# Editing a minibinder against a Pseudocercospora NIPSNAP domain protein

The target is a NIPSNAP domain-containing protein from Pseudocercospora, or possibly one domain of it: MSYIPALRTYTFKSATAAQTFLPFFKNAAYSLKQNHNVITTGVFRSTTNPAQVIAMVHYPITSQPGEIIKSYLTSEAFVKDTMGMDMKANVERVEEEILEVVEFE

The starting design is a 77-residue minibinder: SMSDEEALEELFKKFPKLKERYEKMKAKKKKLKKGSEEAEEAEIKLQIIVKIAQLYHKPLFPGVEDFTEEDLIKILQ

Folding the sequences together gives this model.
Amino acid sequence: MSYIPALRTYTFKSATAAQTFLPFFKNAAYSLKQNHNVITTGVFRSTTNPAQVIAMVHYPITSQPGEIIKSYLTSEAFVKDTMGMDMKANVERVEEEILEVVEFE
Amino acid sequence: SMSDEEALEELFKKFPKLKERYEKMKAKKKKLKKGSEEAEEAEIKLQIIVKIAQLYHKPLFPGVEDFTEEDLIKILQ
């Protein structure tokens, strides 16, 4: 085992906003992998809240996830990954839960 | 909906030295040859600040509230 699992929940202002922003998740997954060795294991639409997109990510075990996100948000990659997309107009909130792996016998 | 200019002004209320550096970079960019590498680099740095302002106005992104003025000023160096 060599990662820190996390759930990132993006709540958009509407289902249409969520749909419009789906390319960001592809772009961000690529940039985070290339620049920070973060693996996006899945991107999901919530079936009970159509305005929500949930990303499952794995951060390197030796990393500080908060510092990775800070580095990404202040980068040229983030500007390019969100080009033509207005975060303040479409995003209501972003939440992250750092998880602990449960091992079963 | 808040404009990018309004979002920037909210960020600059908290970080007045950042405003000074941002305006200085805008002025520098105007003096640079259009399409040059230096002009493109300056534009990218300015856009990074605009994107942060968008997120800072809605501090629902985890960790955005932890940025210091010095963190942000470094982007404009």

The site includes a helical stretch of the target bearing Lys70, Leu73, Thr74, Glu76, Phe78, Val79 and Thr82. Target residues Met85 to Ala89 follow, leading toward a strand that runs from Glu92 to Glu96. The binder faces this surface with its N-terminus, helix 3, the following loop and helix 4.

All structures and outcomes here are computed, and none has been tested experimentally. Each variant is compared with the template, the best design up to that point. Edits always refer to binder residues.

## p.Leu60Gly

Problem: Binder Leu60, in the loop after helix 3, becomes glycine. What happens?

Solution: Predicted binding is much weaker, and the starting design remains the template. Leu60 makes a backbone hydrogen bond with target Val94, whereas glycine only grazes Val94 and Glu95. Binder Lys58 gains contacts, but binder Phe61 leaves target Tyr10. Glycine allows many backbone conformations, so it probably loosens the loop.

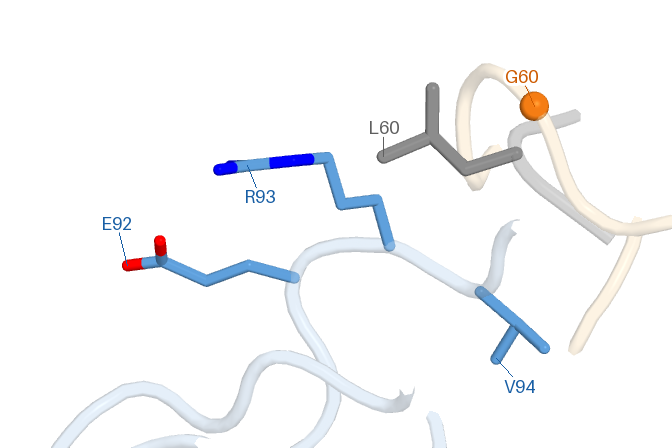
p.Leu60Gly beside target Glu92, Arg93 and Val94, with the old side chain gray, the new one orange and target residues blue. Only one of the repeated predictions is pictured each time, with dashes for its possible hydrogen bonds; only those that persist from model to model count as bonds in the text.

## p.Lys58Ile

Problem: How does isoleucine compare with lysine at loop position 58?

Solution: The variant is predicted to bind more tightly and becomes the template. Lysine merely brushes target Glu92, while isoleucine nestles against target Met87, Lys88, Val91 and Arg93. Methionine, valine and the carbon stems of basic residues offer a plausible hydrophobic seat. The gain comes even though binder Leu60 loses its backbone hydrogen bond and Phe61 loses target Tyr10, so neither contact appears essential.

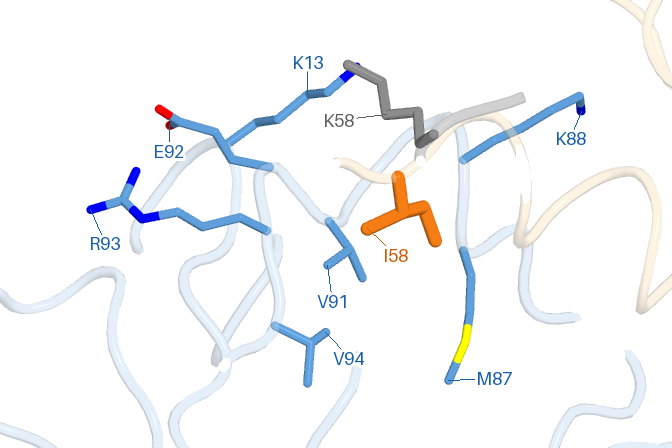
p.Lys58Ile with target Met87, Lys88, Val91, Arg93 and nearby residues.

## p.Lys51Ile and p.Phe61Tyr

Problem: Lys51 in helix 3 becomes isoleucine, and loop residue Phe61 becomes tyrosine. How does the pair fare?

Solution: It comes out far behind in the prediction and is dropped. Lys51 lies along target Phe78, Val79 and Thr82, hydrogen bonding to Thr82 and to the backbones of Thr82 and Met85. Isoleucine retains Phe78 and Val79 but cannot donate those bonds. Binder Asp4 also loses its salt bridge to target Lys88. Tyr61 keeps phenylalanine's partners, which makes position 51 the likelier cause, though the edits are not separated.

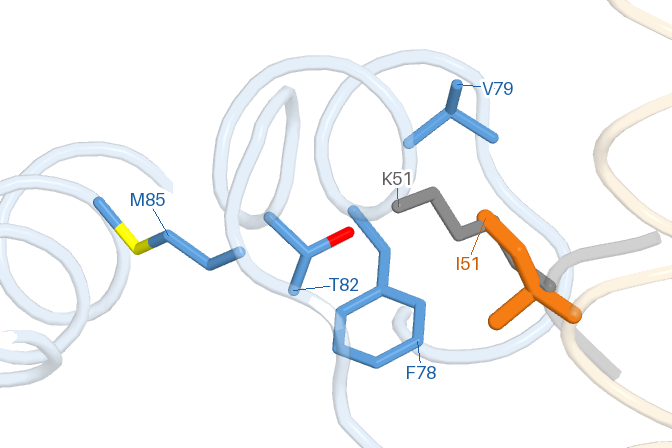
p.Lys51Ile with target Phe78, Val79, Thr82 and Met85.

## p.Ile48Lys and p.Ile58Glu

Problem: What follows when Ile48 in helix 3 becomes lysine and loop residue Ile58 becomes glutamate?

Solution: There is a large predicted loss, and the template stands. In the template, Ile48 rests against target Thr74, Ser75 and Val79, and Ile58 occupies the patch around target Met87 and Val91. The variant cannot be placed reliably on the target, so its contacts are unknown. Burying either new charge could be costly.

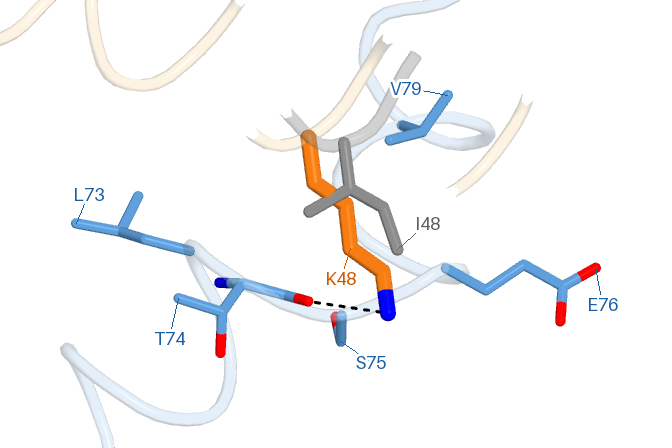
p.Ile48Lys with target Leu73 through Glu76 and Val79.

## p.Ile48Lys

Problem: What does lysine at position 48 do by itself?

Solution: Predicted binding is stronger, and this variant becomes the template. Lysine preserves the contacts with target Thr74, Ser75 and Val79 and also reaches Glu76. Its carbon chain can stand in for isoleucine, and its positive tip may suit the nearby acid, although no salt bridge appears. This points to p.Ile58Glu as the damaging edit in the previous pair.

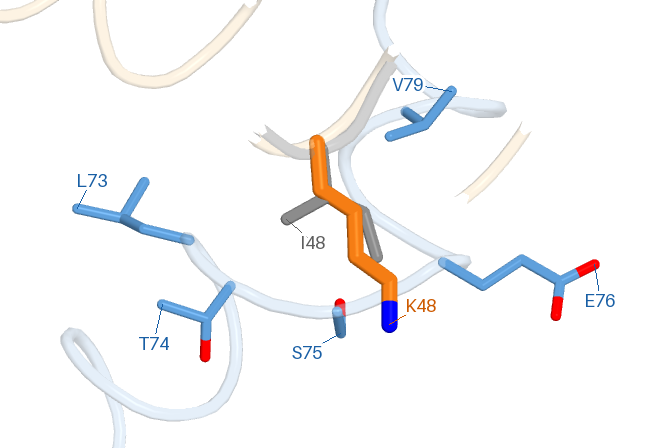
p.Ile48Lys alone, with target Thr74, Ser75, Glu76, Val79 and neighboring Leu73.

## p.Gln47Ala

Problem: Gln47 in helix 3 is shortened to alanine. What is the effect?

Solution: Predicted binding is essentially unchanged, so the template keeps glutamine. Both side chains touch target Val79, suggesting that the amide adds little. Binder Met2 stops leaning against target Lys88, at no evident cost.

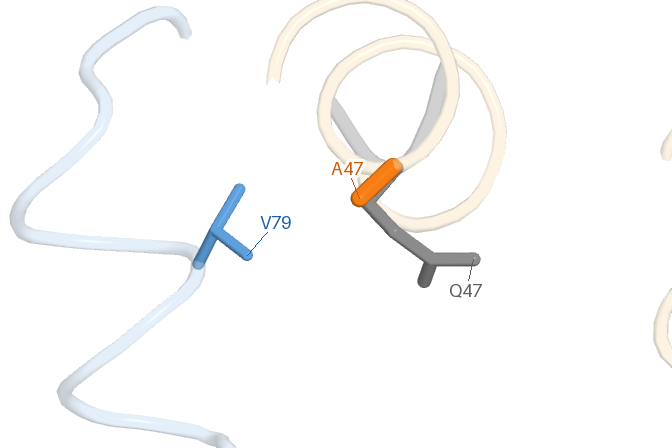
p.Gln47Ala next to target Val79.

## p.Met2His

Problem: How does histidine perform in place of Met2, at the binder's N-terminus?

Solution: The edit is expected to reduce affinity sharply and is discarded. Met2 lies against target Lys88 and hydrogen bonds to it through the backbone, whereas histidine finds no lasting partner. Binder Asp4 and Ala7 also let go of Lys88, and a new hydrogen bond from binder Ser3 to target Asp86 does not compensate. The whole N-terminal segment seems to shift.

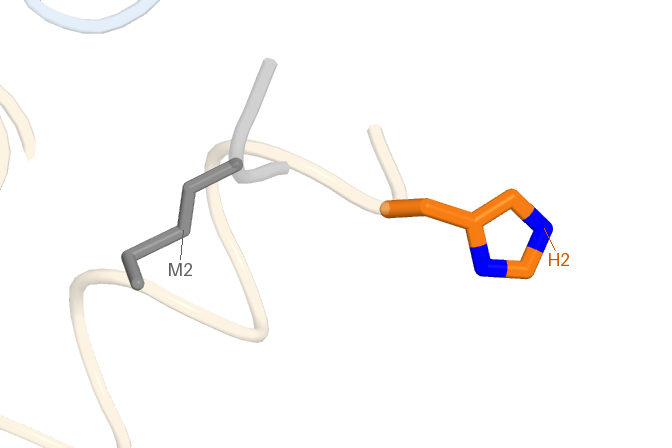
p.Met2His, with the old binder superposed on the new pose.

## p.Lys51Arg

Problem: What happens if arginine replaces Lys51 in helix 3?

Solution: The variant is predicted to bind more weakly, so lysine stays. Arginine still touches target Phe78 and Val79 and hydrogen bonds to Thr82. However, it trades the backbone bonds to Thr82 and Met85 for the backbone of Val79. Lysine's compact ammonium group probably fits among the carbonyl oxygens better than a broad, flat guanidinium does.

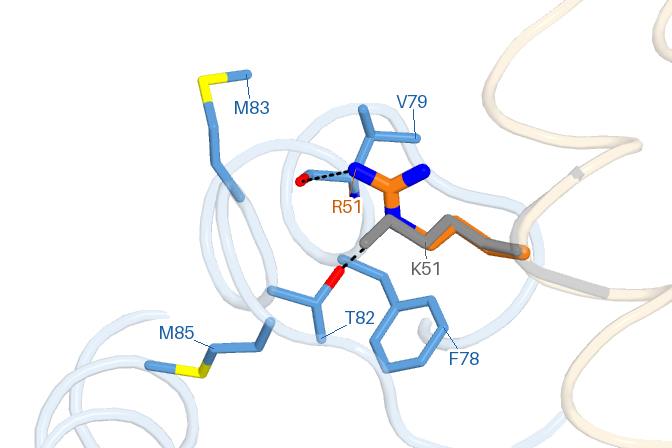
p.Lys51Arg with target Phe78, Val79, Thr82, Met83 and Met85.

## p.Lys51Tyr

Problem: How does tyrosine fare at the same helix position?

Solution: Predicted binding is far weaker, and the template is retained. No dependable complex emerges, so tyrosine's contacts cannot be read. A rigid, uncharged ring is presumably unable to follow lysine's path past target Phe78 and Val79 to the backbone of Thr82 and Met85.

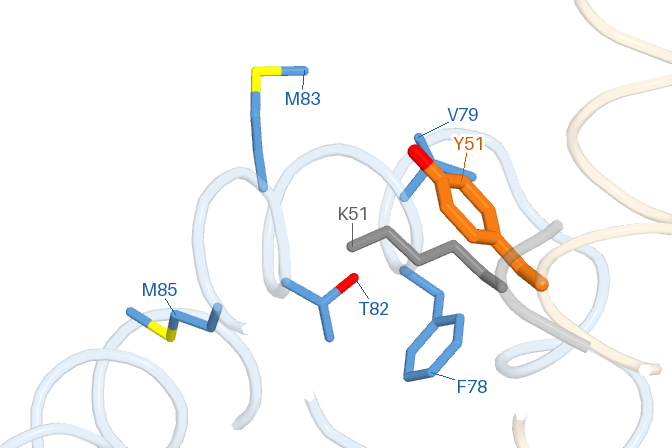
p.Lys51Tyr with target Phe78, Val79, Thr82, Met83 and Met85.

## p.Leu55Gln

Problem: Leu55 in helix 3 becomes glutamine. What is the result?

Solution: A large predicted loss leaves the template in place. Leucine sits against target Leu73 and Phe78, while glutamine keeps Phe78 but exchanges Leu73 for Met87. Binder Phe61 also loses target Leu73 and Val94, and binder Pro62 loses Val94. A polar amide likely fits poorly in this hydrophobic cluster and unsettles the adjoining loop.

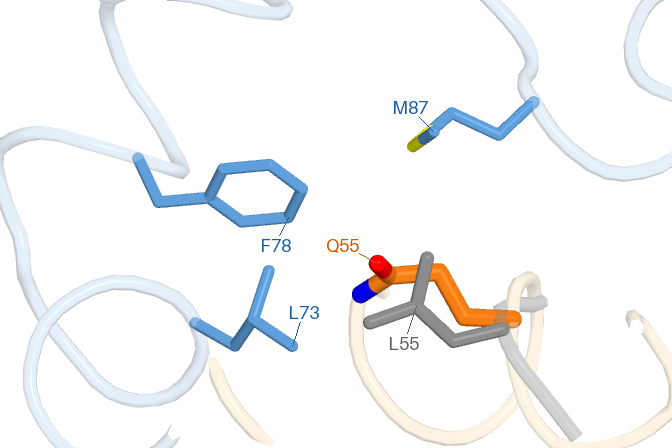
p.Leu55Gln with target Leu73, Phe78 and Met87.

## p.Ile58Leu

Problem: How does leucine compare with its isomer, isoleucine, at loop position 58?

Solution: Leucine comes out behind in the prediction, and Ile58 is kept. Of isoleucine's partners on the target, Met87, Lys88, Val91 and Arg93, it retains only Val91. The two side chains are similarly hydrophobic, so shape probably matters: isoleucine branches closer to the backbone and appears to fill this patch better.

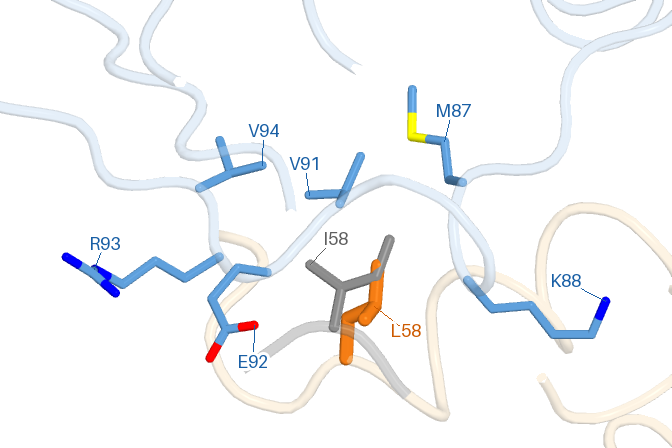
p.Ile58Leu with target Met87, Lys88 and Val91 through Val94.

## p.Ala7Arg

Problem: What does arginine do in place of Ala7 in helix 1?

Solution: It is expected to reduce affinity greatly and is not adopted. Arginine touches target Lys88, as alanine does, and adds a salt bridge to target Asp86. Yet binder Met2 loses its hold on Lys88, and binder Asp4 loses its salt bridge there. The bulky cation may crowd or repel Lys88, costing more than the new ion pair supplies.

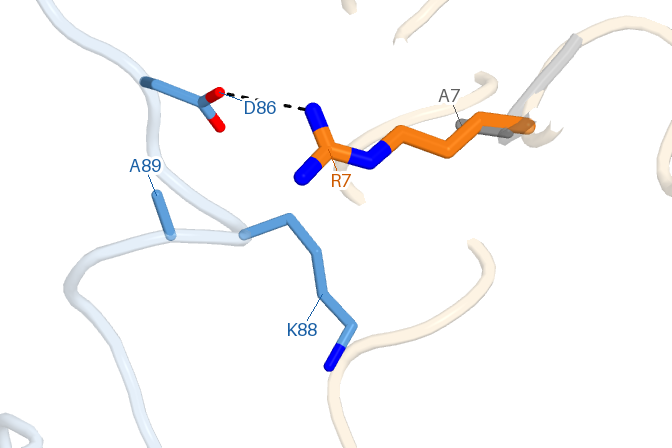
p.Ala7Arg with target Asp86, Lys88 and Ala89.

## p.Ile58Lys and p.Asp71Glu

Problem: Position 58 returns to lysine while Asp71 in helix 4 becomes glutamate. What happens?

Solution: The pair is predicted to bind much more weakly and is set aside. Lys58 gives up the hydrophobic seat and lies near the like charge of target Lys13. Glu71 preserves aspartate's salt bridge to target Lys70, though with less packing. The earlier comparison at position 58 implicates lysine, but glutamate may contribute.

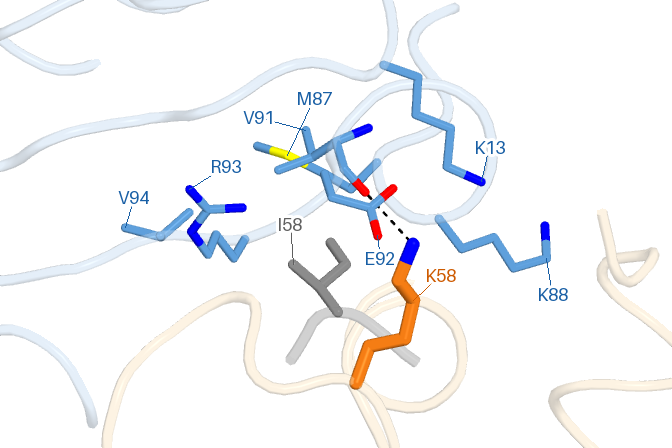
p.Ile58Lys with target Lys13, Met87, Lys88 and Val91 through Val94.

## p.Ser1Phe and p.Leu55Ser

Problem: What is the outcome when terminal Ser1 becomes phenylalanine and Leu55 in helix 3 becomes serine?

Solution: The variant falls far behind in the prediction, and neither edit is kept. Ser1 touches target Ala89, but phenylalanine makes no consistent contact. Ser55 loses target Leu73 and only skims Phe78 and Met87. A small polar residue probably leaves the hydrophobic cluster underfilled, although the share of each edit is unknown.

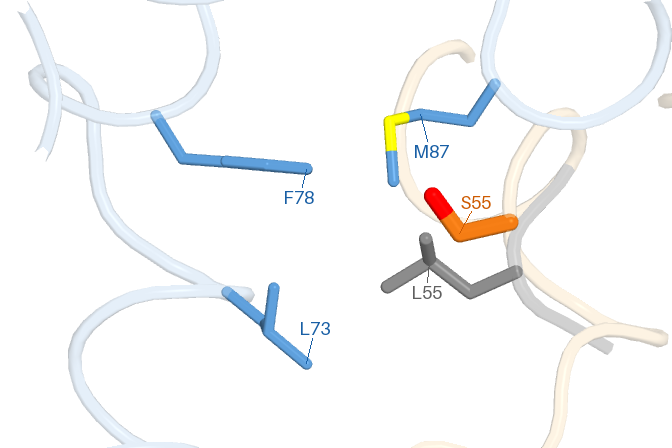
p.Leu55Ser with target Leu73, Phe78 and Met87.

## p.Asp4Gln and p.Pro62Lys

Problem: Asp4 in helix 1 becomes glutamine, and loop residue Pro62 becomes lysine. How does this variant compare?

Solution: Predicted binding is much weaker, so the template carries on. Glutamine removes a like-charge approach to target Asp86 but sacrifices the salt bridge to Lys88, which binder Met2 also releases. Proline lies along target Val94, Glu95 and Glu96, while lysine fails to settle there despite the nearby acids. Either edit could account for the loss.

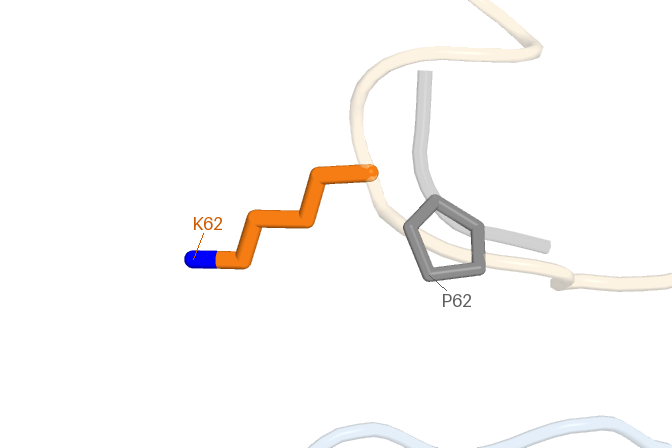
p.Pro62Lys, with the old binder overlaid on the new pose.

## p.Leu60Tyr

Problem: What is the effect of tyrosine at loop position 60?

Solution: The prediction is about level, and leucine remains. In this template, Leu60 only brushes target Arg93, Val94 and Glu95. Tyrosine rests against Arg93 without a clear benefit. Together with the glycine result, this suggests that the position depends more on a restrained backbone than on a particular side-chain contact.

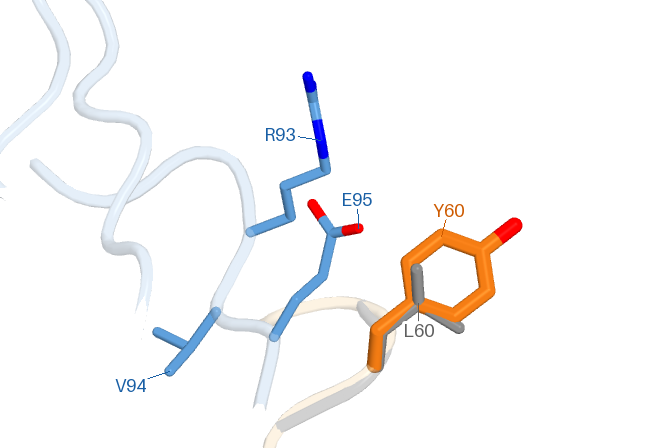
p.Leu60Tyr with target Arg93, Val94 and Glu95.

## p.Ser3Thr and p.His57Gln

Problem: Ser3 near the N-terminus becomes threonine, and His57 in helix 3 becomes glutamine. What follows?

Solution: The pair yields a predicted gain and becomes the template. Threonine, like serine, only grazes target Lys88. Glutamine lies against Lys88 where histidine scarcely reaches it, while binder Met2 loses its packing there. The flexible, neutral glutamine may accommodate lysine better, but neither edit is tested alone.

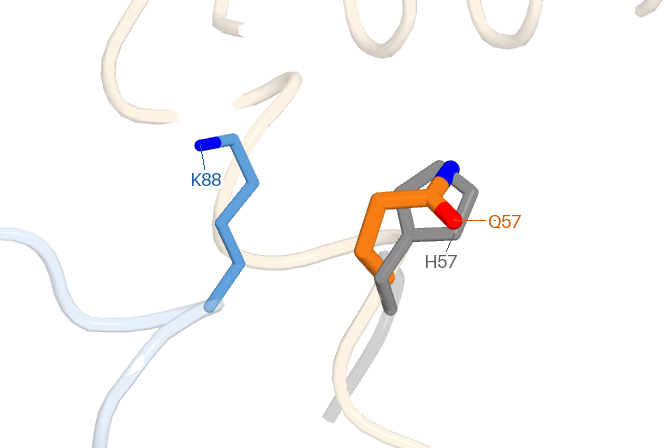
p.His57Gln next to target Lys88.

## p.Ile44Thr and p.Gln54Arg

Problem: In helix 3, Ile44 becomes threonine and Gln54 becomes arginine. How does the design respond?

Solution: It is predicted to bind far more weakly, and both edits are dropped. The template's Ile44 touches target Glu76, and its Gln54 touches target Lys88. The variant's placement is too uncertain to show new contacts. Arginine might repel Lys88, and threonine offers less hydrophobic surface, but the cause is unresolved.

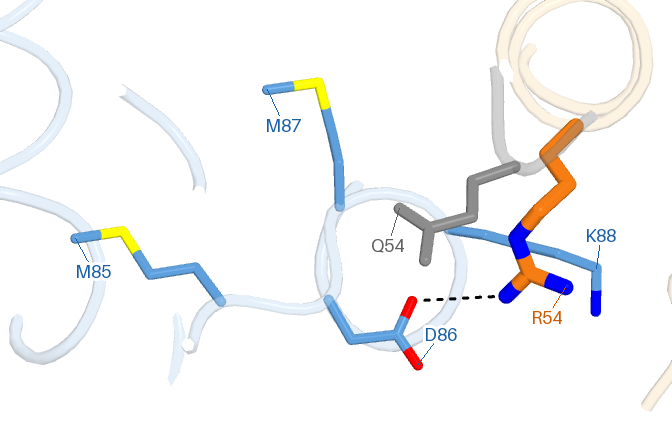
p.Gln54Arg with target Met85, Asp86, Met87 and Lys88.

## p.Leu55Phe

Problem: What happens when phenylalanine replaces Leu55 in helix 3?

Solution: The result is a large predicted loss, and leucine stays. Phenylalanine keeps target Leu73 but loses Phe78. Although binder Met2 and Ile58 gain contacts, Phe61 is parted from target Leu73, and Leu60 loses the backbone hydrogen bond to target Val94 that this template has regained. Since glutamine also does poorly, the site appears to need both leucine's nonpolar character and its shape.

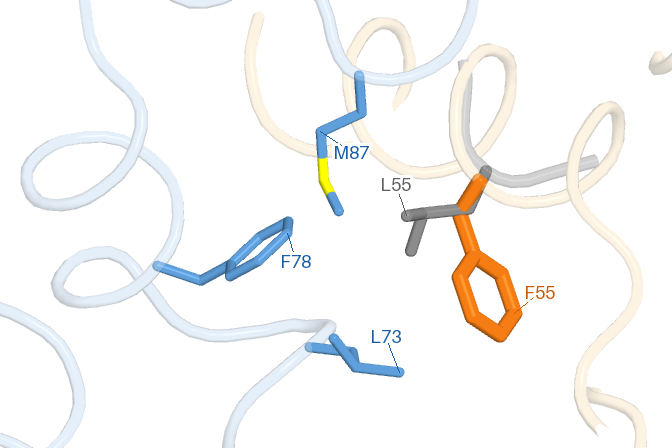
p.Leu55Phe with target Leu73, Phe78 and Met87.

## The resulting design

The best design carries p.Ser3Thr, p.Ile48Lys, p.His57Gln and p.Lys58Ile: SMTDEEALEELFKKFPKLKERYEKMKAKKKKLKKGSEEAEEAEIKLQKIVKIAQLYQIPLFPGVEDFTEEDLIKILQ

It comes out far ahead of the starting design in the prediction, and its interface is modelled with confidence.

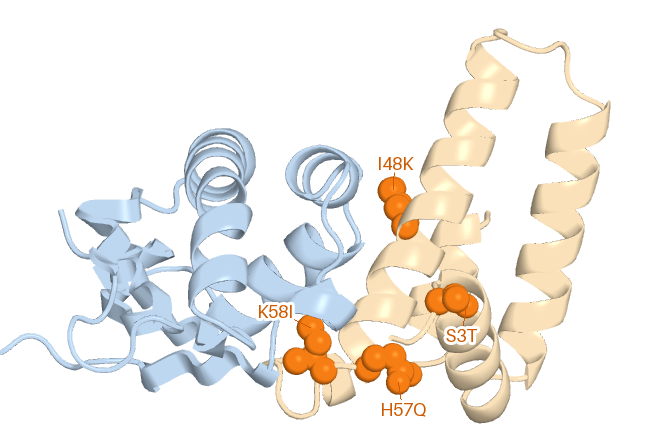
The whole final complex, with the target pale blue, the binder pale orange and the side chains that differ from the start as orange spheres.

## What this target wants from a binder

The predictions favor a closely fitted hydrophobic center: leucine at binder position 55 against target Leu73 and Phe78, and isoleucine at 58 against target Met87 and Val91. Binder Phe61 and Pro62 extend this surface to the target strand, though neither is varied alone.

Along the target helix, they favor lysine at 51 for hydrogen bonds to target Thr82 and Met85, and lysine at 48 to reach target Glu76. Around target Lys88, the preferred arrangement combines binder Met2, acidic Asp4, small Ala7 and neutral glutamines at 54 and 57, with the evidence for 4, 54 and 57 coming from paired edits. Position 47 tolerates alanine, and 60 tolerates tyrosine.

The predictions disfavor glycine at 60, polar or aromatic residues at 55, charge or altered branching at 58, and substitutes for Lys51. They also weigh against histidine at 2 and added positive charge beside target Lys88, even when it brings a new salt bridge.